The target is a plant 14-3-3 domain-containing protein: MIAEFKVGNEHKDAAEDTMIAYKAAQDIALTELAPTHPIRLGLALNFSVFYYEILNASEKACSMAKQAFEEAIAELDTLGEESYKDSTLIMQLLRDNLILWTSDMQVLHFFK

The starting binder is an antibody Fv: VH: EVQLLESGGGLVQPGGSLRLSCAASGFSFSGSRMNWVRQAPGKGLEWVSSISSSGGSTYYADSVKGRFTISRDNSKNTLYLQMNSLRAEDTAVYYCAGSVDRGLFYVWGQGTTVTVSS VL: DIQMTQSPSSLSASVGDRVTITCRSSQRISGYLNWYQQKPGKAPKLLIFVASMLRSGVPSRFRGSGSETDFTLTISGLQPEDSATYYCQQDNSFLLTFGGGTKVEIK

Here is the predicted structure of the unmutated complex.
Amino acid sequence: MIAEFKVGNEHKDAAEDTMIAYKAAQDIALTELAPTHPIRLGLALNFSVFYYEILNASEKACSMAKQAFEEAIAELDTLGEESYKDSTLIMQLLRDNLILWTSDMQVLHFFK
Amino acid sequence: EVQLLESGGGLVQPGGSLRLSCAASGFSFSGSRMNWVRQAPGKGLEWVSSISSSGGSTYYADSVKGRFTISRDNSKNTLYLQMNSLRAEDTAVYYCAGSVDRGLFYVWGQGTTVTVSS
Amino acid sequence: DIQMTQSPSSLSASVGDRVTITCRSSQRISGYLNWYQQKPGKAPKLLIFVASMLRSGVPSRFRGSGSETDFTLTISGLQPEDSATYYCQQDNSFLLTFGGGTKVEIK
């Protein structure tokens, strides 16, 4: 969010700081939380959006979202009763973003 | 391991009724949308019905609407299909399937056979 | 309802061949298209989701492509174990529909 409202060099510096924060959070989530945990899934969603919207790295955004979705599917037996609604919602959002981003990538490739 | 085991199939006469069951294990049944998909002998796959994780929303193919009722018991990890007013064209293998989103079928049972014949 | 039309209904090919299966929807479904493989006497299994994303563990010789209404499943370097019936399926609607299937046989 903060990176989207800054101009020039401040936008680049804010994006770099945001990247550092996301990577630190990702390291913790991958070691501490199951693939189906809503915090881990939510982080993957937000980090992938950051790649797509801010860094204009659509292939990495798709790869990250796909990996999070697939890891959750493979470990659905870890889905707890108290968190399953949040986790399944975030999985749906990951899939919706993949559909959107795949369509955009096709359009971009067409104009190149 | 995730498993879905259907039961309750059999031979029934036209106009009869059957109740199918699907026992689920190895995943959070209460967190998953559940579905029935059927396949007539020598034919393709046909979606029959879906039910939301809570049981609050149900959907039916036009071919079964008004005759079939999908339900679930999350305390028993069991999905049901009540089939009434059965017809010859309902003859099929009935699969239980778990999905995410509207209908991404990521897990399937092995099916139970329903034969509707006089 | 969204009608899904698959072609061909069947095909016969040799090991190593490139095989192409098409799926056309009667309405735009964006990328809400899934592909399933079914071997005789067995339940279907998910192969591809989001039109082009391979499920984990699916061999890279499978490729999905397409958007909107026209979709393709390609098998490059056909193997004996790929002998099966393949189905496309849309979940753009809560009223789900499958294509009619394509039976792939090895010569």

The site is mostly helical, with hydrophobic patches at target F69, I73 and L76 and at L98 and I99, alongside charged K66, E70, R95 and D96. Heavy CDR3 covers the first patch and the light chain the second, while heavy D101 and light D91 both form salt bridges with R95. Antibody residues are labelled heavy or light, all others are the target's, and numbering is sequential along each chain. The structures and binding effects here are predictions, not experimental findings. Each design is compared with the baseline, the best so far.

Applied to the starting antibody, heavy G31->W + light N34->W is predicted to strongly disfavor binding. The glycine grazes Y84 and T88, and the asparagine hydrogen-bonds to R95. Two indoles may be more than these spaces can hold, though the variant has no reliable pose to inspect.

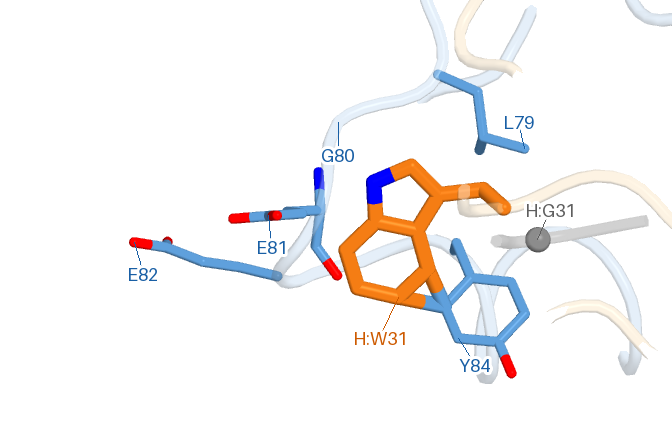
Heavy G31->W near E81 and Y84, with the old side chain gray, the new one orange and target residues blue. Only one of the repeated predictions is pictured each time, with dashes for its possible hydrogen bonds; the discussion ignores those that don't recur across predictions.

The predicted affinity of heavy V100->K + light Y32->M comes out far behind the baseline. The valine rests on F69 and I73, while the tyrosine covers I99 and hydrogen-bonds to D96. The variant cannot be placed confidently, but lysine would bring charge into a hydrophobic patch, and methionine lacks the tyrosine's hydroxyl.

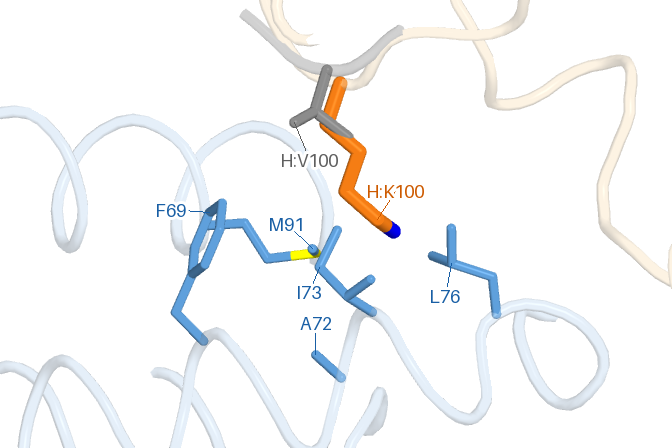
Heavy V100->K, overlaid on the baseline pose, with F69, I73 and M91.

Following light G31->A + light F49->V, the target is expected to be bound about as well as before, so the baseline stays. Alanine improves the contact with I99, but valine only brushes F69 where phenylalanine lay against F69 and E70. The pose shifts, bringing heavy V100 onto M91 and breaking the bond from light N34 to R95. Gains and losses may cancel.

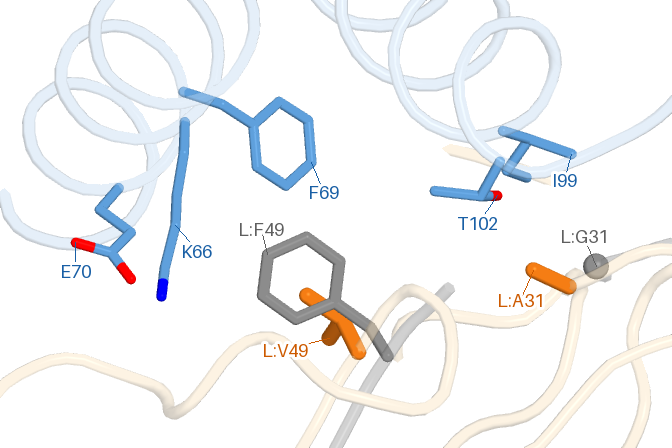
Light F49->V and light G31->A, with F69, E70, I99 and T102.

Heavy S30->L + light G31->A favors binding in the prediction and becomes the baseline. Leucine lies against Y84, which serine hardly reached, and alanine meets I99 and T102. Both add nonpolar contact where there was little, so either or both could be responsible.

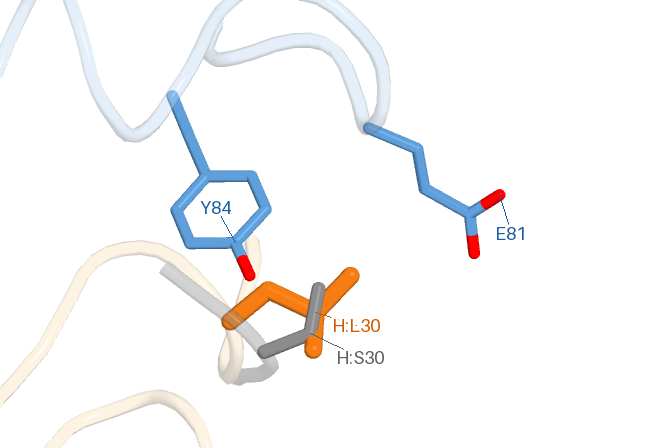
Heavy S30->L beside E81 and Y84.

Set against this baseline, light A31->V + light S56->T comes out behind in computed affinity. Valine adds S103 to alanine's contacts, and threonine preserves both hydrogen bonds to E70. The visible loss is next door, where light Y32 gives up its bond to D96, perhaps nudged by the branched valine.

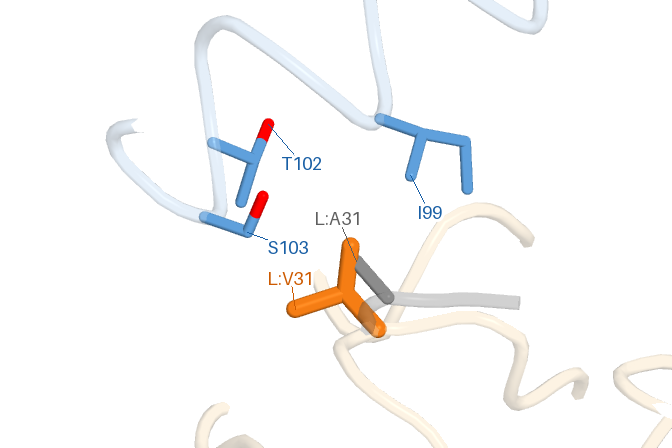
Light A31->V with I99, T102 and S103.

After light A31->R + light D91->A, the target is predicted to be bound far worse, with no dependable pose. A long cation replaces the methyl against I99 and T102, and a salt-bridge partner of R95 disappears. Both make the antibody more positive, which probably suits that arginine poorly.

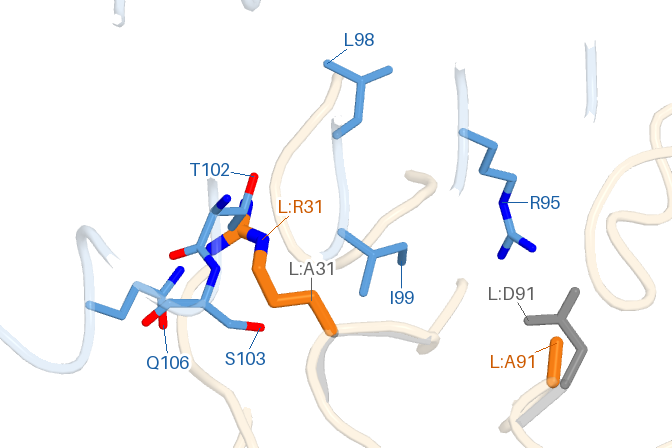
Light A31->R + light D91->A, overlaid on the baseline pose, with R95, I99 and T102.

Light A31->N + light M53->I sharply disfavors modelled binding and leaves the pose unresolved. Asparagine would put a polar amide against I99, and branched isoleucine may not follow methionine's flexible path along K66 and L98. The two effects cannot be separated.

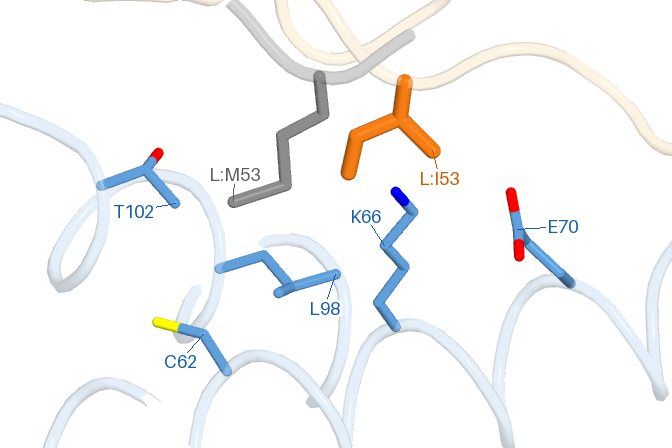
Light M53->I among C62, K66 and L98.

The computed affinity of heavy D101->P + light R55->K falls far behind, and no convincing complex emerges. Light R55 only skims E70 and I73, whereas heavy D101 sits against Q92 and pairs with R95. Proline is the likelier culprit, since it removes that charge and constrains the loop.

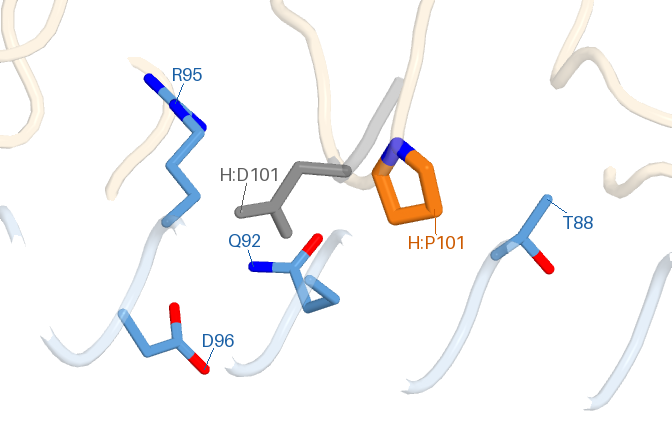
Heavy D101->P with Q92, R95 and D96.

With heavy D101->N + light R55->T, the target is again expected to be bound far worse, in no definite pose. Asparagine keeps aspartate's shape and would ease repulsion from D96, but forfeits the R95 salt bridge. That argues for the charge, although light R55 changes in both designs and may matter more than its contacts suggest.

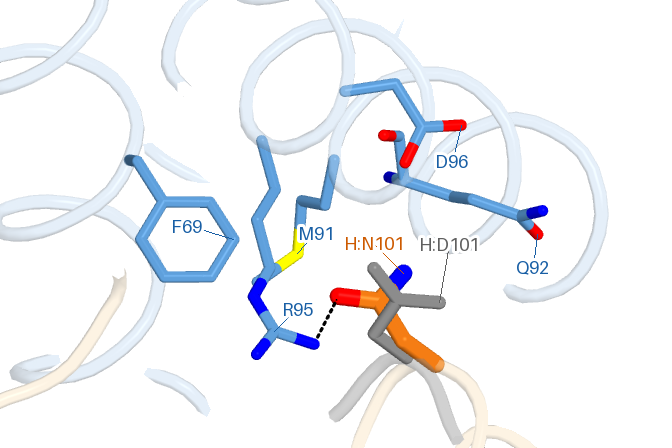
Heavy D101->N near M91, Q92, R95 and D96.

Applied to the baseline, heavy G31->E + light L54->V is predicted to disfavor binding heavily, and its placement is uncertain. The glycine lies close to L79, Y84 and T88, where glutamate could be crowded or repelled by E81. Light L54 bonds to K66 through its backbone, which valine could disturb indirectly.

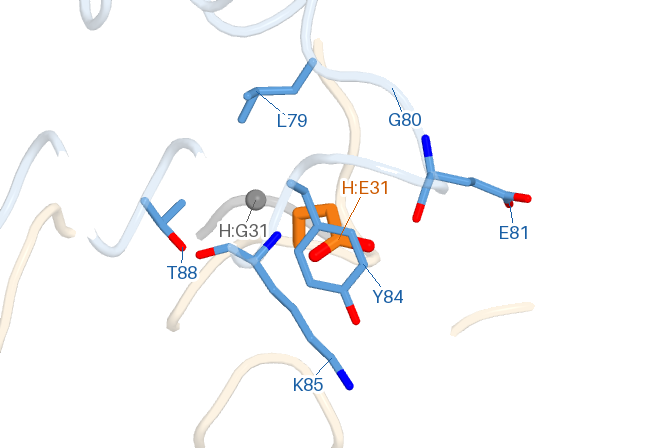
Heavy G31->E, overlaid on the baseline pose, with E81, Y84 and T88.

In modelled affinity, heavy S53->G + light D91->S trails far behind, without a trustworthy pose. Heavy S53 makes only glancing contact with Y84, so suspicion falls on losing the salt bridge to R95. Serine, though polar, seems no better a stand-in for this aspartate than alanine.

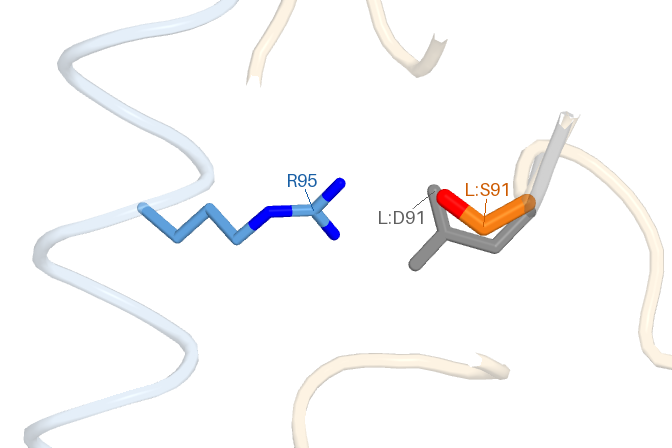
Light D91->S, overlaid on the baseline pose, beside R95.

Following heavy G26->P + heavy R33->Y + light F49->W + light S56->F, the target is predicted to be bound far better, and all four substitutions enter the baseline. The tryptophan, a framework residue, keeps K66, F69 and E70, extends to R95 and L98, and hydrogen-bonds to E70. Proline settles against D77, tyrosine just reaches Q92 where arginine had no steady partner, and light F56 keeps only the backbone bond to E70.

Heavy V100 also gains T88, M91 and a backbone bond to Q92, while light Y32 loses its bond to D96. The indole is an attractive explanation, but no design isolates it.

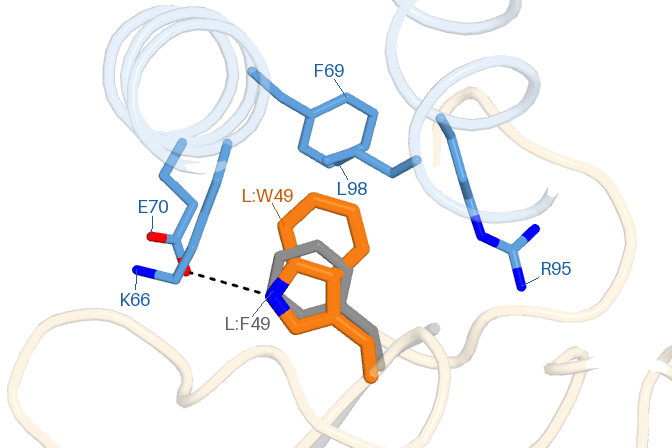
Light F49->W with K66, F69, E70, R95 and L98.

Heavy V100->Q + light N34->Q + light V50->Y + light S52->G strongly disfavors computed binding. The antibody adopts a different pose, with heavy Q100 bonding to K60, light Y50 against K23 and the light G52 backbone bonding to Q67. The two valines had covered F69, M91, L98 and I99, and a polar or bulky replacement plausibly spoils that fit.

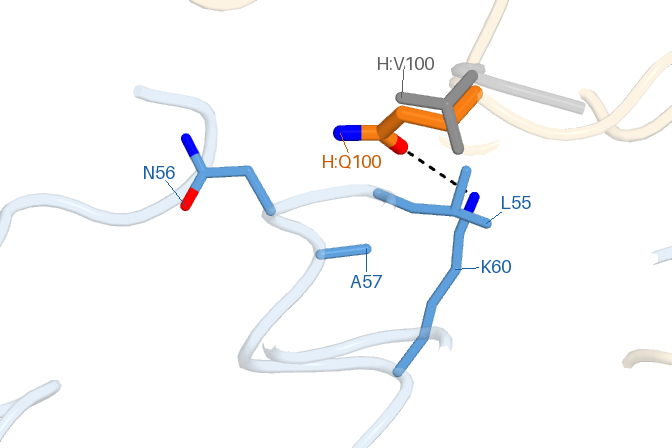
Heavy V100->Q near L55 and K60, with the baseline antibody overlaid on the variant's pose.

The predicted affinity of heavy P26->I + heavy Y106->W + light S30->L + light W49->G comes out far behind, with no settled pose. Glycine removes the indole spanning F69 and L98, and heavy W106 may not fit where tyrosine meets F69 and I73. Both old rings also hydrogen-bond to E70, making their loss more suspect than the two peripheral changes.

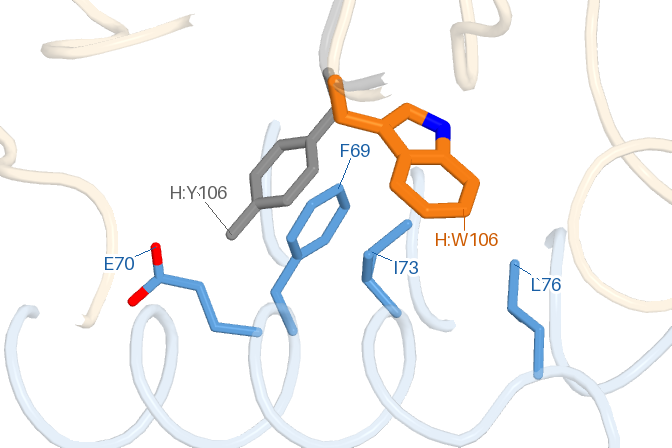
Heavy Y106->W, overlaid on the baseline pose, with F69, E70 and I73.

After heavy R102->K + light Y32->R, the target is expected to be bound better, and both substitutions carry forward. Lysine keeps the backbone bond to R95. Light R32 still lies along I99 and adds a salt bridge to D96, probably enough to outweigh its closeness to positive R95.

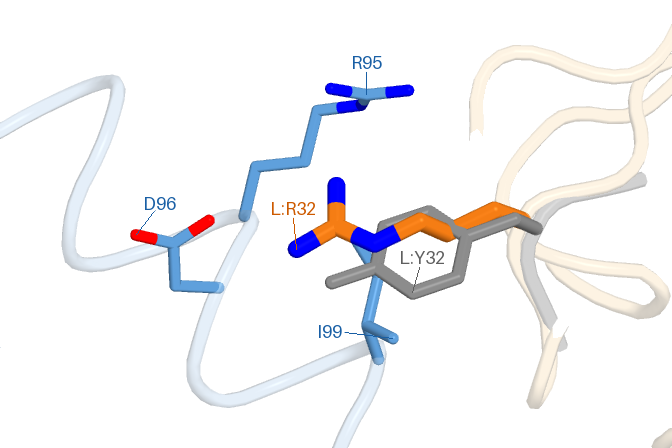
Light Y32->R with R95, D96 and I99.

Heavy S28->N + light A31->V is modelled as roughly binding-neutral and is not kept. Asparagine picks up Y84 as heavy L30 lets go of it. Valine packs against S103, but light R32 loses its salt bridge, so both designs with this valine cost its neighbor an interaction with D96.

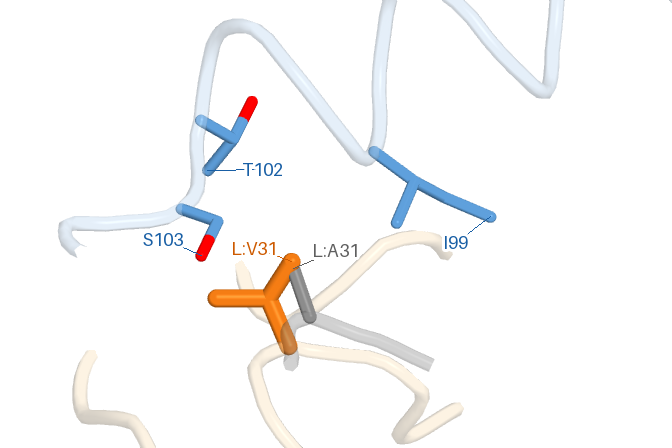
Light A31->V beside I99, T102 and S103.

Set against the baseline, heavy L30->Y + light R32->I comes out behind in predicted affinity. Tyrosine keeps Y84 but not E81, and isoleucine keeps I99 but cannot pair with D96. Heavy K102 also loses its backbone bond to R95, and a new bond from light S30 to S103 apparently does not compensate.

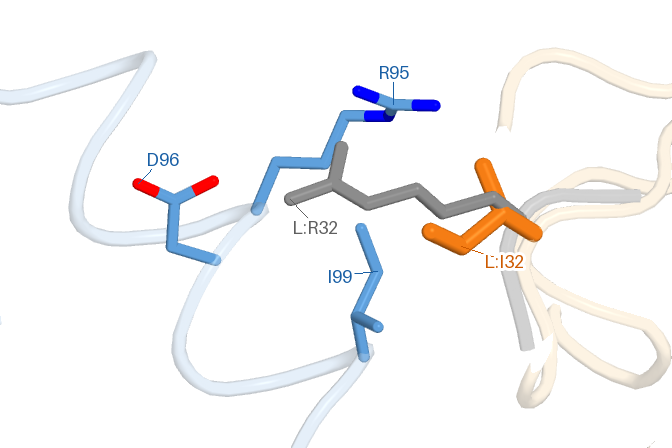
Light R32->I with R95, D96 and I99.

The best design, predicted to bind far better than the start, carries heavy G26->P + heavy S30->L + heavy R33->Y + heavy R102->K + light G31->A + light Y32->R + light F49->W + light S56->F: VH: EVQLLESGGGLVQPGGSLRLSCAASPFSFLGSYMNWVRQAPGKGLEWVSSISSSGGSTYYADSVKGRFTISRDNSKNTLYLQMNSLRAEDTAVYYCAGSVDKGLFYVWGQGTTVTVSS VL: DIQMTQSPSSLSASVGDRVTITCRSSQRISARLNWYQQKPGKAPKLLIWVASMLRFGVPSRFRGSGSETDFTLTISGLQPEDSATYYCQQDNSFLLTFGGGTKVEIK

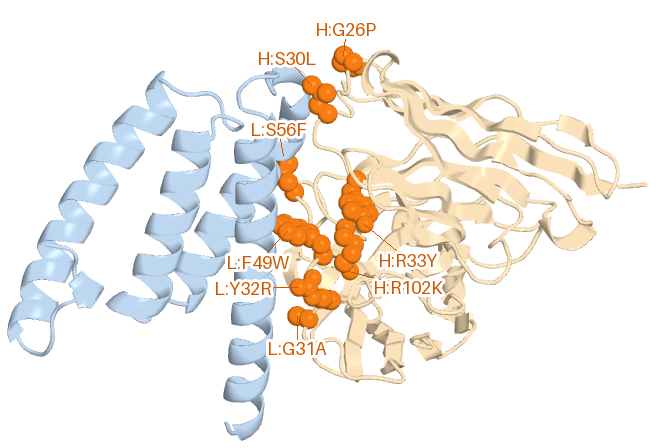
The final complex, with the target pale blue, the antibody pale orange and side chains that differ from the start as orange spheres.

The predictions favor a hydrophobic center with well-matched charges beside it. Heavy V100, heavy L104 and heavy Y106 cover the F69 and I73 patch, and a large aromatic at light 49 reaches from F69 to L98, with compact light V50 on L98 and I99. Target R95 appears to want carboxylates at both heavy 101 and light 91, D96 a cation at light 32, and E70 hydrogen-bond donors. At the rim, modest nonpolar side chains do well: leucine at heavy 30 against Y84, and alanine at light 31 against I99 and T102.

The predictions argue against removing either aspartate, making heavy 100 polar, stripping light 49 to glycine or replacing heavy G31 with something large, and they show no benefit in going beyond alanine at light 31. Because every design combines substitutions, each of these preferences remains an inference.